A tryptophan on a surface loop is the most distinctive residue of this site on a bacterial protein-tyrosine-phosphatase. Its broad ring lies near a leucine, a valine and a proline, with charged residues and a tyrosine-phenylalanine pair farther out.

Target sequence: MIRVLFVCLGNICRSPTAEGMLRRRIREAGLADRVEIDSCGVGPWHVGEPPDARARKAAARRGLDIGDLRGRQLVAADFSRFDYLLAMDHDNLATLEKQRPADCRAHVGLFLAYAGLADTPVPDPYFGGERGFEEMMDLLESACEGLVASLEQRLEASS

The starting design, a helical minibinder of 87 residues: GRRRRRRRRRRRRLYRRLQRLMFRTAQRMQKASGSGEIIEIFGEFYEELLEKFSEEDLEEFIEMLKESRLLRSMFLWLLRQYVEALQ

Predicted structure:
Amino acid sequence: MIRVLFVCLGNICRSPTAEGMLRRRIREAGLADRVEIDSCGVGPWHVGEPPDARARKAAARRGLDIGDLRGRQLVAADFSRFDYLLAMDHDNLATLEKQRPADCRAHVGLFLAYAGLADTPVPDPYFGGERGFEEMMDLLESACEGLVASLEQRLEASS
Amino acid sequence: GRRRRRRRRRRRRLYRRLQRLMFRTAQRMQKASGSGEIIEIFGEFYEELLEKFSEEDLEEFIEMLKESRLLRSMFLWLLRQYVEALQ
């Protein structure tokens, strides 16, 4: 079982959408029994809350239902439970690196690296209007595609 | 035009500054050892708002609280910690 955790600030826009999208792609790849996916926020303010309505609407336009997801906060145990902790932006990444235990074996890095976009954040869609949410979806899809390919290779090597 | 682009860039920088300030404040509160420390941390947050943000910035902050669920939730969470610490 490979475990992937998406991390953003509040866990209501970028990270729950990435979670839903990767889960769909993993299911389509026939890997649902091999990959566990979750998301969280670095802050406490949306614990128990559903994703932002605008993110849900953008996801729904692409056939993705994330309405049953609920926000949660990053905990220390996440660093030992998950094999990948994938930050949406550089602030998220800095927080992960600051909280990372010295003996952490997980991969910690920016999610968009899997889209071939080194050192590039998923923008907070707040400032982009409708187009900002669609641009977020495009970036997440591209990165999910690359991440699935990487996970397939890892799973083949371990079989 | 140029004036609108400049205003949008200013709003983005302000949003990030406020977001970072409130995140750091929340982290400090979550590590606090008791109510007295939470009250002190909130006081320092309030002083930083008054010291490092212009009156125009603070007016824009209020507008952002109306528009951004995330920013509003962050602010209300800090306020709740403070109010609960007073009791």

All structures and binding changes here are computed by modelling, and none is measured.

The tryptophan is the target's Trp45. Binder Phe23 and Ala26 on helix 1 pack against it, as do Leu70, Met74 and Trp77 on helix 4. Binder Arg12, Tyr15, Glu67 and Ser68 meet the target's Tyr126 and Phe127 between them, while binder Arg20 pairs with target Asp91. Every replacement is in the binder, and each variant is compared with the parent, the best design so far.

## Variant 1: Arg69

With R69Q, predicted affinity decreases. Arg69, on binder helix 4, packs against target Ile12 and His46, forms a salt bridge with Glu49 and hydrogen-bonds to the backbone of Pro50. Glutamine keeps only the Ile12 contact. Shorter and uncharged, it probably cannot match an arginine whose stem packs while its tip serves two polar partners. The starting design remains the parent.

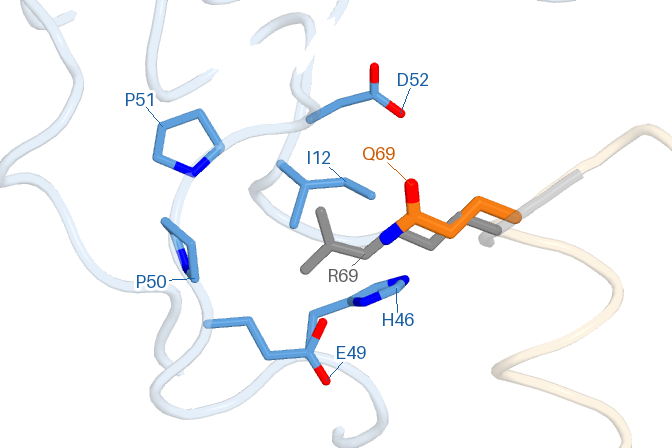
R69Q near target Ile12, His46, Glu49 and Pro50, with the old side chain in gray, the new one in orange and target residues in blue. Throughout, dashed lines are the polar contacts of just the one model drawn; the text counts only contacts that most of the models share.

## Variant 2: Gln19, Gln27 and Glu67

Predicted affinity increases with Q19I+Q27E+E67D. On binder helix 1, Ile19 packs against target Leu9 as the glutamine did. Gln27 only grazed target Gln99, whereas Glu27 forms a salt bridge with target Lys98. On helix 3, the shorter Asp67 stays against target Tyr126 but loses the hydrogen bond to it.

Elsewhere, binder Tyr15 gains packing and a hydrogen bond with target Asp124, and binder Met74 loses touch with Leu9. The new charge pair is a plausible source of the gain, though this variant cannot separate the three replacements. All are carried into the new parent.

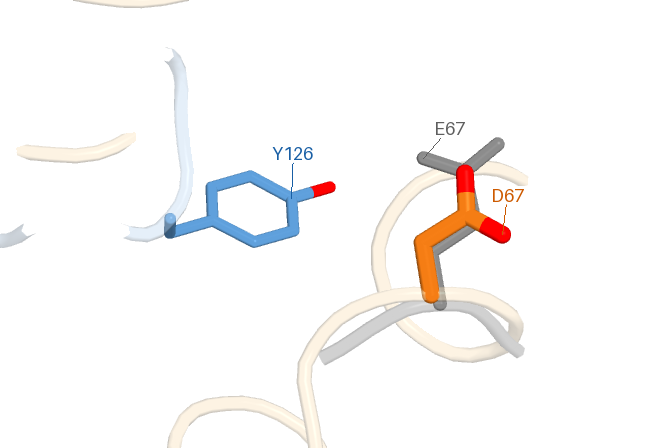
E67D beside target Tyr126.

## Variant 3: Arg12, Phe23 and Met74

R12I+F23L+M74V brings a large decrease in predicted affinity. In the parent, Arg12 lies against target Phe127, Phe23 touches target Leu9, Val42, Trp45 and Thr95, and Met74 rests on Trp45. The variant cannot be placed on the target with confidence, so its contacts are unknown. All three side chains become smaller, which may leave gaps in the packing, but no single replacement can be blamed. None is kept.

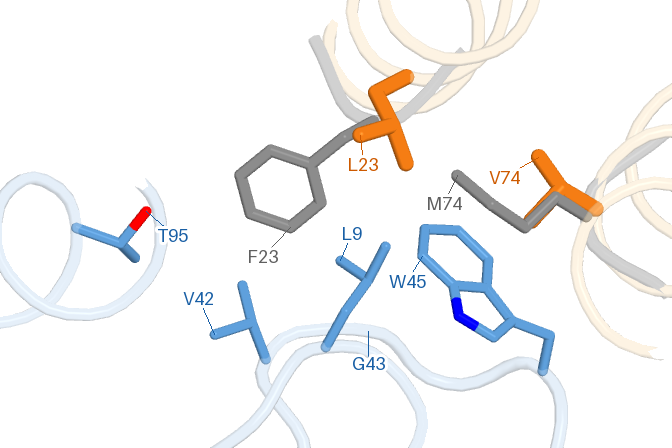
F23L and M74V with target Leu9, Val42, Trp45 and Thr95.

## Variant 4: Ile19

The reversion I19Q leaves predicted affinity essentially unchanged. Either side chain packs against target Leu9, and with glutamine, binder Met74 regains its own Leu9 contact. Position 19 thus seems to accept both a polar and a nonpolar residue. The gain in variant 2 more likely comes from Q27E, E67D or the two together. The parent retains Ile19.

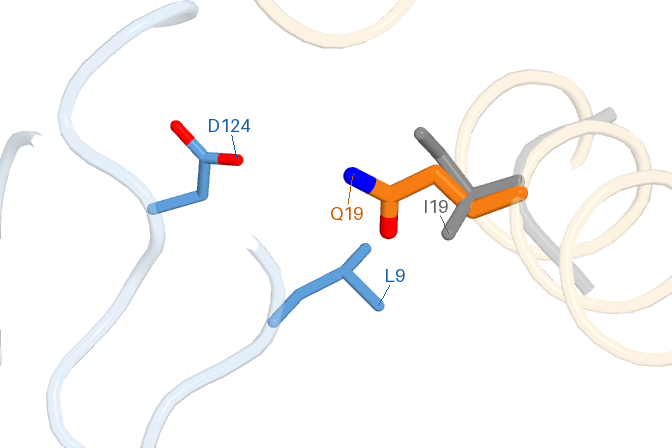
I19Q near target Leu9 and Asp124.

## Variant 5: Ser73

Predicted affinity decreases sharply with S73T. In the parent, Ser73 on helix 4 only brushes target Trp45 and His46. Threonine packs against both, but binder Arg69, one helical turn away, loses its hydrogen bond to the backbone of target Pro50. The added methyl group may crowd the loop and disturb the arginine, and branching close to the backbone also suits a helix poorly. More contact does not necessarily mean a better fit, and Ser73 stays.

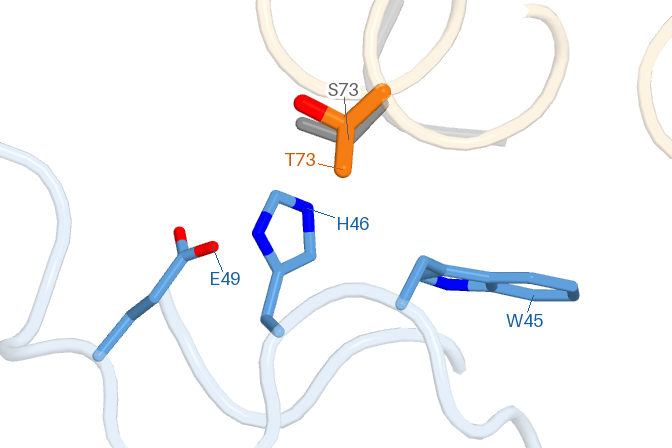
S73T next to target Trp45, His46 and Glu49.

## Variant 6: Phe23, Gln30 and Ser68

For F23W+Q30H+S68F, the decrease in predicted affinity is large. The parent's Phe23 sits among four target residues, its Gln30 packs against target Pro44 and hydrogen-bonds to Gln73, and its Ser68, in a loop, touches target Tyr126. No reliable bound arrangement emerges for the variant. Larger rings at three existing contacts could hold the two surfaces apart, although their separate effects are unknown. The parent is unchanged.

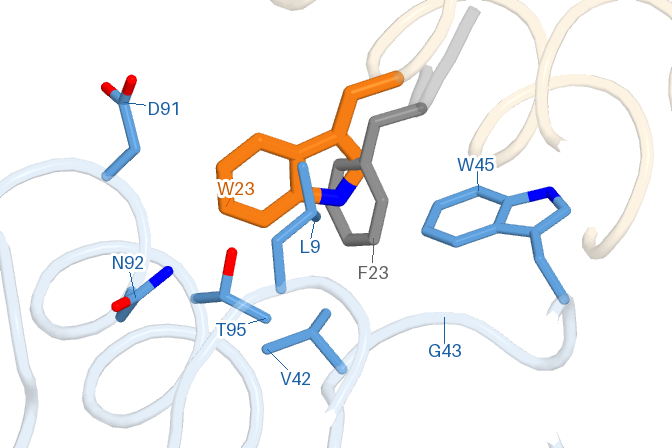
F23W among target Leu9, Val42, Trp45, Asp91 and Thr95.

## Variant 7: Trp77

W77L decreases predicted affinity by a wide margin. Trp77 on helix 4 covers both Pro44 and Trp45 of the target, while leucine reaches only Trp45. The effect spreads to helix 1, where binder Ala26 loses Trp45 and binder Gln30 loses both Pro44 and its hydrogen bond to Gln73. The broad indole ring appears to seat this whole end of the interface, a job for which leucine is probably too small. Trp77 is retained.

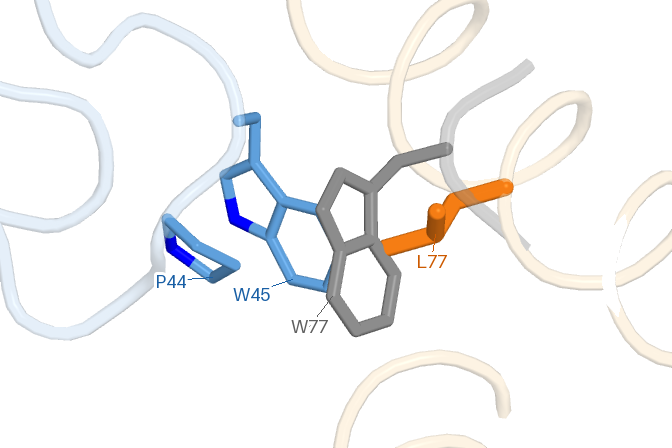
W77L against target Pro44 and Trp45.

## Variant 8: Phe23, Glu27 and Leu70

Under F23H+E27D+L70K, predicted affinity decreases. His23 keeps target Val42, Trp45 and Thr95 but loses Leu9. Asp27, one carbon shorter than glutamate, no longer pairs with target Lys98. On helix 4, Lys70 keeps Leu9 but gives up the leucine's contact with Trp45. It forms a salt bridge with target Asp124, yet also brings its positive charge close to target Arg14.

Binder Met74 picks up Leu9, while Arg69 loses target His46 and the Pro50 backbone. The new salt bridge apparently fails to offset these losses, whose individual costs cannot be separated. The variant is set aside.

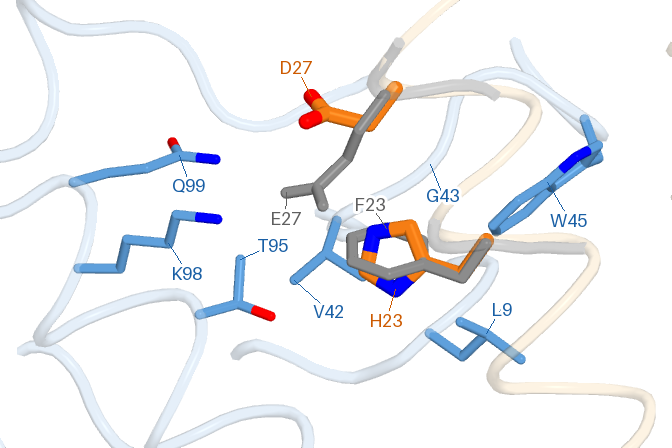
F23H and E27D near target Leu9, Val42, Trp45, Thr95 and Lys98.

## Variant 9: Ala26

A26T increases predicted affinity. Ala26 on helix 1 touches only target Trp45. Threonine keeps that contact, extends the packing to Pro44 and adds a hydrogen bond to Trp45. Its methyl and hydroxyl groups seem well matched to a spot that offers both nonpolar surface and a polar partner. Unlike threonine at position 73, it gains contact at no apparent cost to its neighbours. This variant becomes the parent.

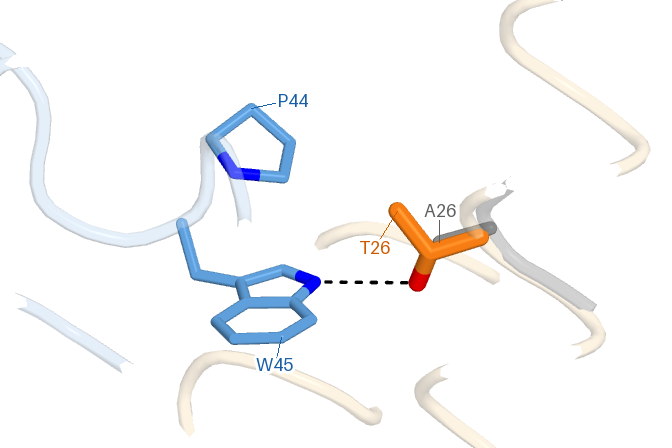
A26T beside target Pro44 and Trp45.

## Variant 10: Arg69

On the new parent, R69Q decreases predicted affinity. Gln69 now packs against both Ile12 and His46 of the target, but lacks the Glu49 salt bridge and the Pro50 hydrogen bond. Binder Ser73 gains contact with His46, and Phe23 loses target Thr95. Since the packing at position 69 survives this time, the arginine's polar interactions are the likelier source of its advantage. Arg69 stays.

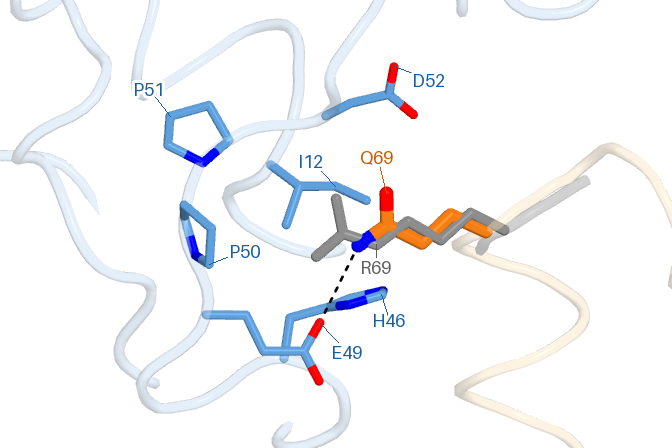
R69Q with target Ile12, His46, Glu49 and Pro50.

## Variant 11: Phe23

Predicted affinity holds steady with F23Q. Glutamine still packs against target Leu9 and Trp45. It loses Val42 and exchanges packing on Thr95 for a hydrogen bond, which may make up for the smaller nonpolar surface. An aromatic ring is therefore dispensable here, at least in this parent, a point the combined replacements at position 23 could not reveal. With no gain, Phe23 is kept.

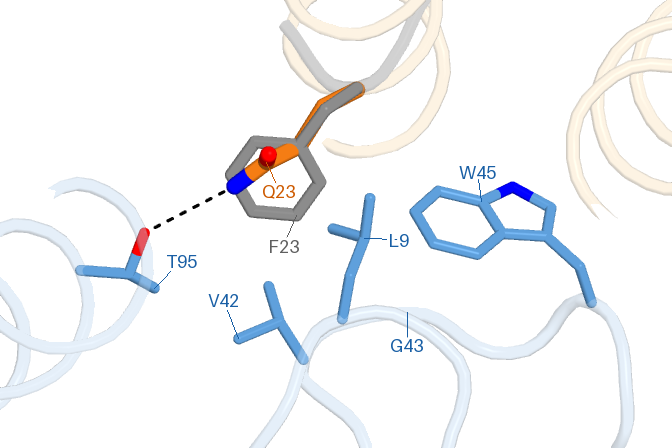
F23Q among target Leu9, Val42, Trp45 and Thr95.

## Variant 12: Arg7

R7K makes no appreciable difference to predicted affinity. Position 7 lies early in binder helix 1, where neither side chain has a lasting contact with the target. The replacement also preserves the positive charge, so there is little for the interface to respond to. The parent keeps Arg7.

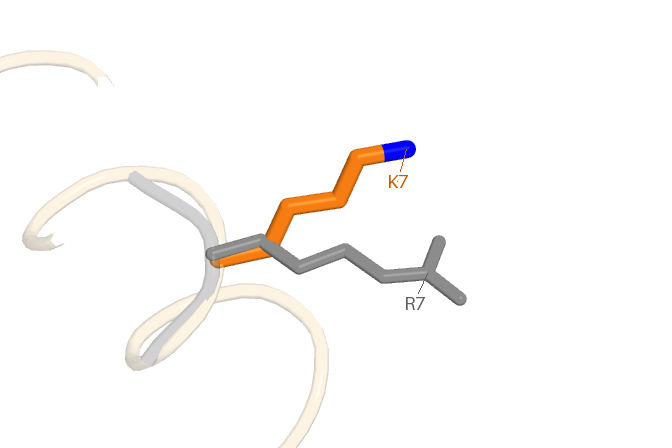
R7K, with no target residue close enough to be drawn.

## Variant 13: Gly34

With G34D, predicted affinity stays about the same. This binder loop position has no steady contact with the target as either glycine or aspartate. The loop seems to tolerate the added charge and reduced flexibility, but the replacement brings no benefit and is not adopted.

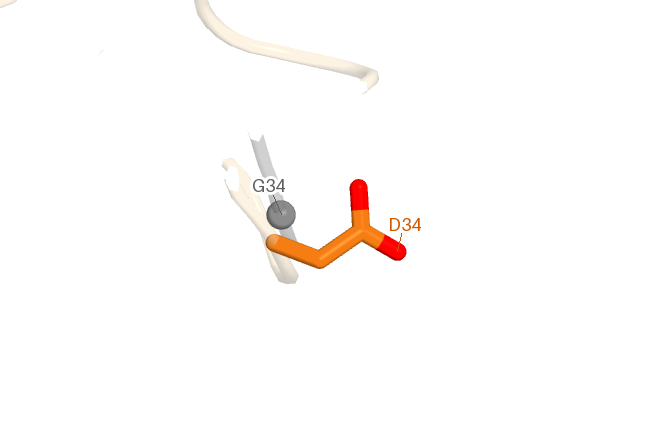
G34D, with no target residue near enough to show.

## Variant 14: Arg8, Phe23 and Arg69

R8E+F23Q+R69Q decreases predicted affinity. Arg8 on helix 1 has no steady target contact, and Glu8 merely grazes target Phe127. Gln23 keeps Leu9 and Trp45 but loses Val42 and Thr95, without the hydrogen bond seen in variant 11. Gln69 packs against Ile12 and His46 but lacks both polar links. R69Q is unfavorable on its own and could account for the result, though the others may contribute. The parent stands.

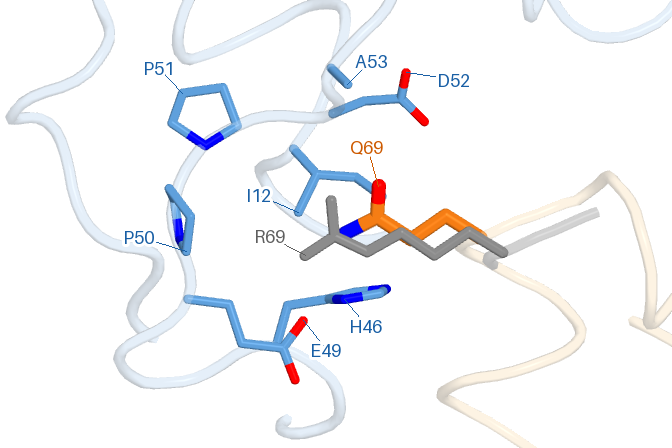
R69Q near target Ile12, His46, Glu49 and Pro50.

## Variant 15: Arg11, Lys66 and Arg69

Predicted affinity decreases for R11K+K66E+R69Q. Lys11 on helix 1 packs against target Phe127, where the arginine only skimmed Tyr126 and Phe127. Position 66 on helix 3 has no stable target contact with either charge. Gln69 keeps its packing and here hydrogen-bonds to target Glu49, though not to Pro50. A neutral hydrogen bond seems an incomplete substitute for the arginine's salt bridge and backbone link. None of the three is carried forward.

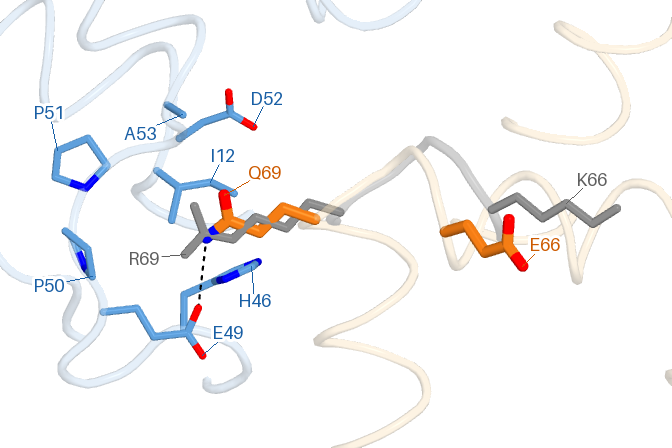
R69Q and K66E, shown with target Ile12, His46, Glu49 and Pro50.

## Variant 16: Arg11, Phe23 and Arg69

The combination R11K+F23Q+R69Q gives a decrease in predicted affinity. Lys11 again meets target Phe127, and Gln23 retains only Leu9 and Trp45. Gln69 hydrogen-bonds to Glu49 in place of the arginine's two polar links. In addition, binder Glu27 loses its salt bridge with target Lys98, and binder Leu70 slips off Trp45. Both helices thus give up contacts, which may add to the cost of removing Arg69. The parent is retained.

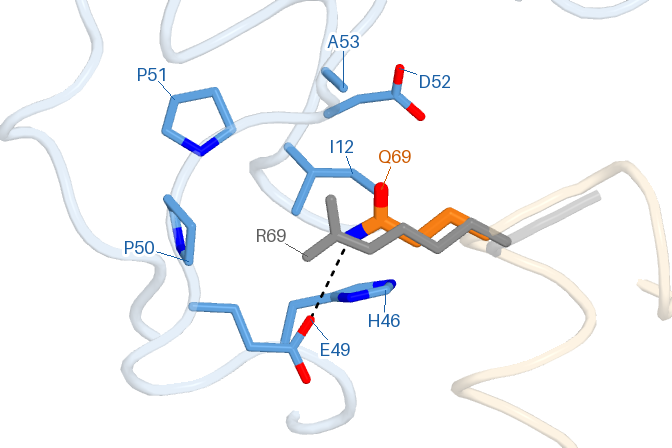
R69Q beside target Ile12, His46, Glu49 and Pro50.

## Variant 17: Arg3, Glu40 and Arg69

With R3E+E40R+R69Q, predicted affinity decreases. The charge reversals, at position 3 on helix 1 and position 40 on helix 2, involve no steady target contact before or after. Gln69 keeps target Ile12 and His46 but loses Glu49 and Pro50, and binder Phe23 loses Thr95. This closely resembles variant 10, suggesting that R69Q is the main cause. The variant is not kept.

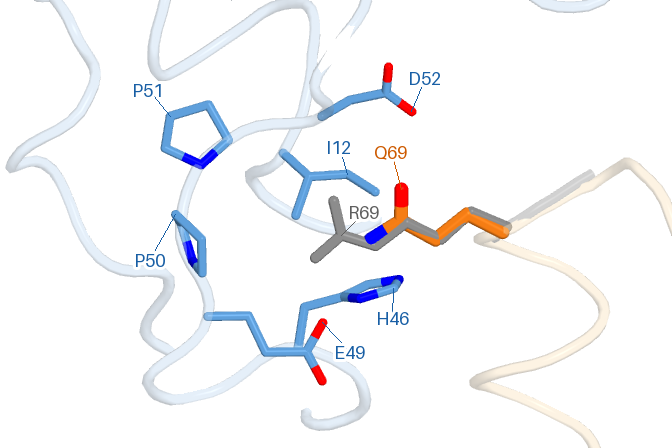
R69Q facing target Ile12, His46, Glu49 and Pro50.

## The resulting design

The best design is variant 9, which carries Q19I+A26T+Q27E+E67D. Its predicted affinity is far higher than that of the starting design, and its interface is modelled with confidence. In this model, binder Asp67 does hydrogen-bond to target Tyr126.

Final sequence: GRRRRRRRRRRRRLYRRLIRLMFRTTERMQKASGSGEIIEIFGEFYEELLEKFSEEDLEEFIEMLKDSRLLRSMFLWLLRQYVEALQ

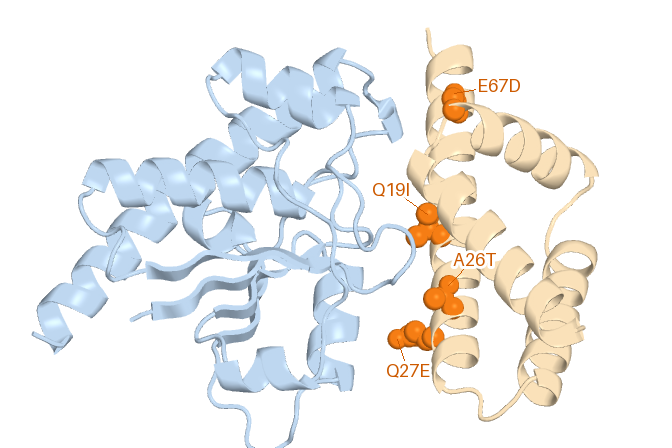
The whole final complex, with the target in pale blue, the binder in pale orange and side chains that differ from the start as orange spheres.

The predictions favor a binder that encloses the target's Pro44 and Trp45 between two helices. This calls for a broad tryptophan ring at binder position 77 and a threonine at 26 that both packs and hydrogen-bonds. Nonpolar Leu70 and Met74 complete the packing on Trp45, although neither is tested alone. Positions 19 and 23, against target Leu9, are more forgiving, and each accepts glutamine.

Around this core, the predictions favor arginine at 69 to reach target Glu49 and the Pro50 backbone, and probably glutamate at 27 to reach Lys98. The best design also pairs binder Arg20 with target Asp91 and Gln30 with Gln73, while Arg12, Tyr15, Asp67 and Ser68 cover the region of target Tyr126 and Phe127.

The clearest changes to avoid are glutamine at 69, leucine at 77 and threonine in place of the small Ser73. Shrinking or enlarging several interface side chains at once also fares poorly in the models, and the single replacements tried away from the interface offer no predicted gain.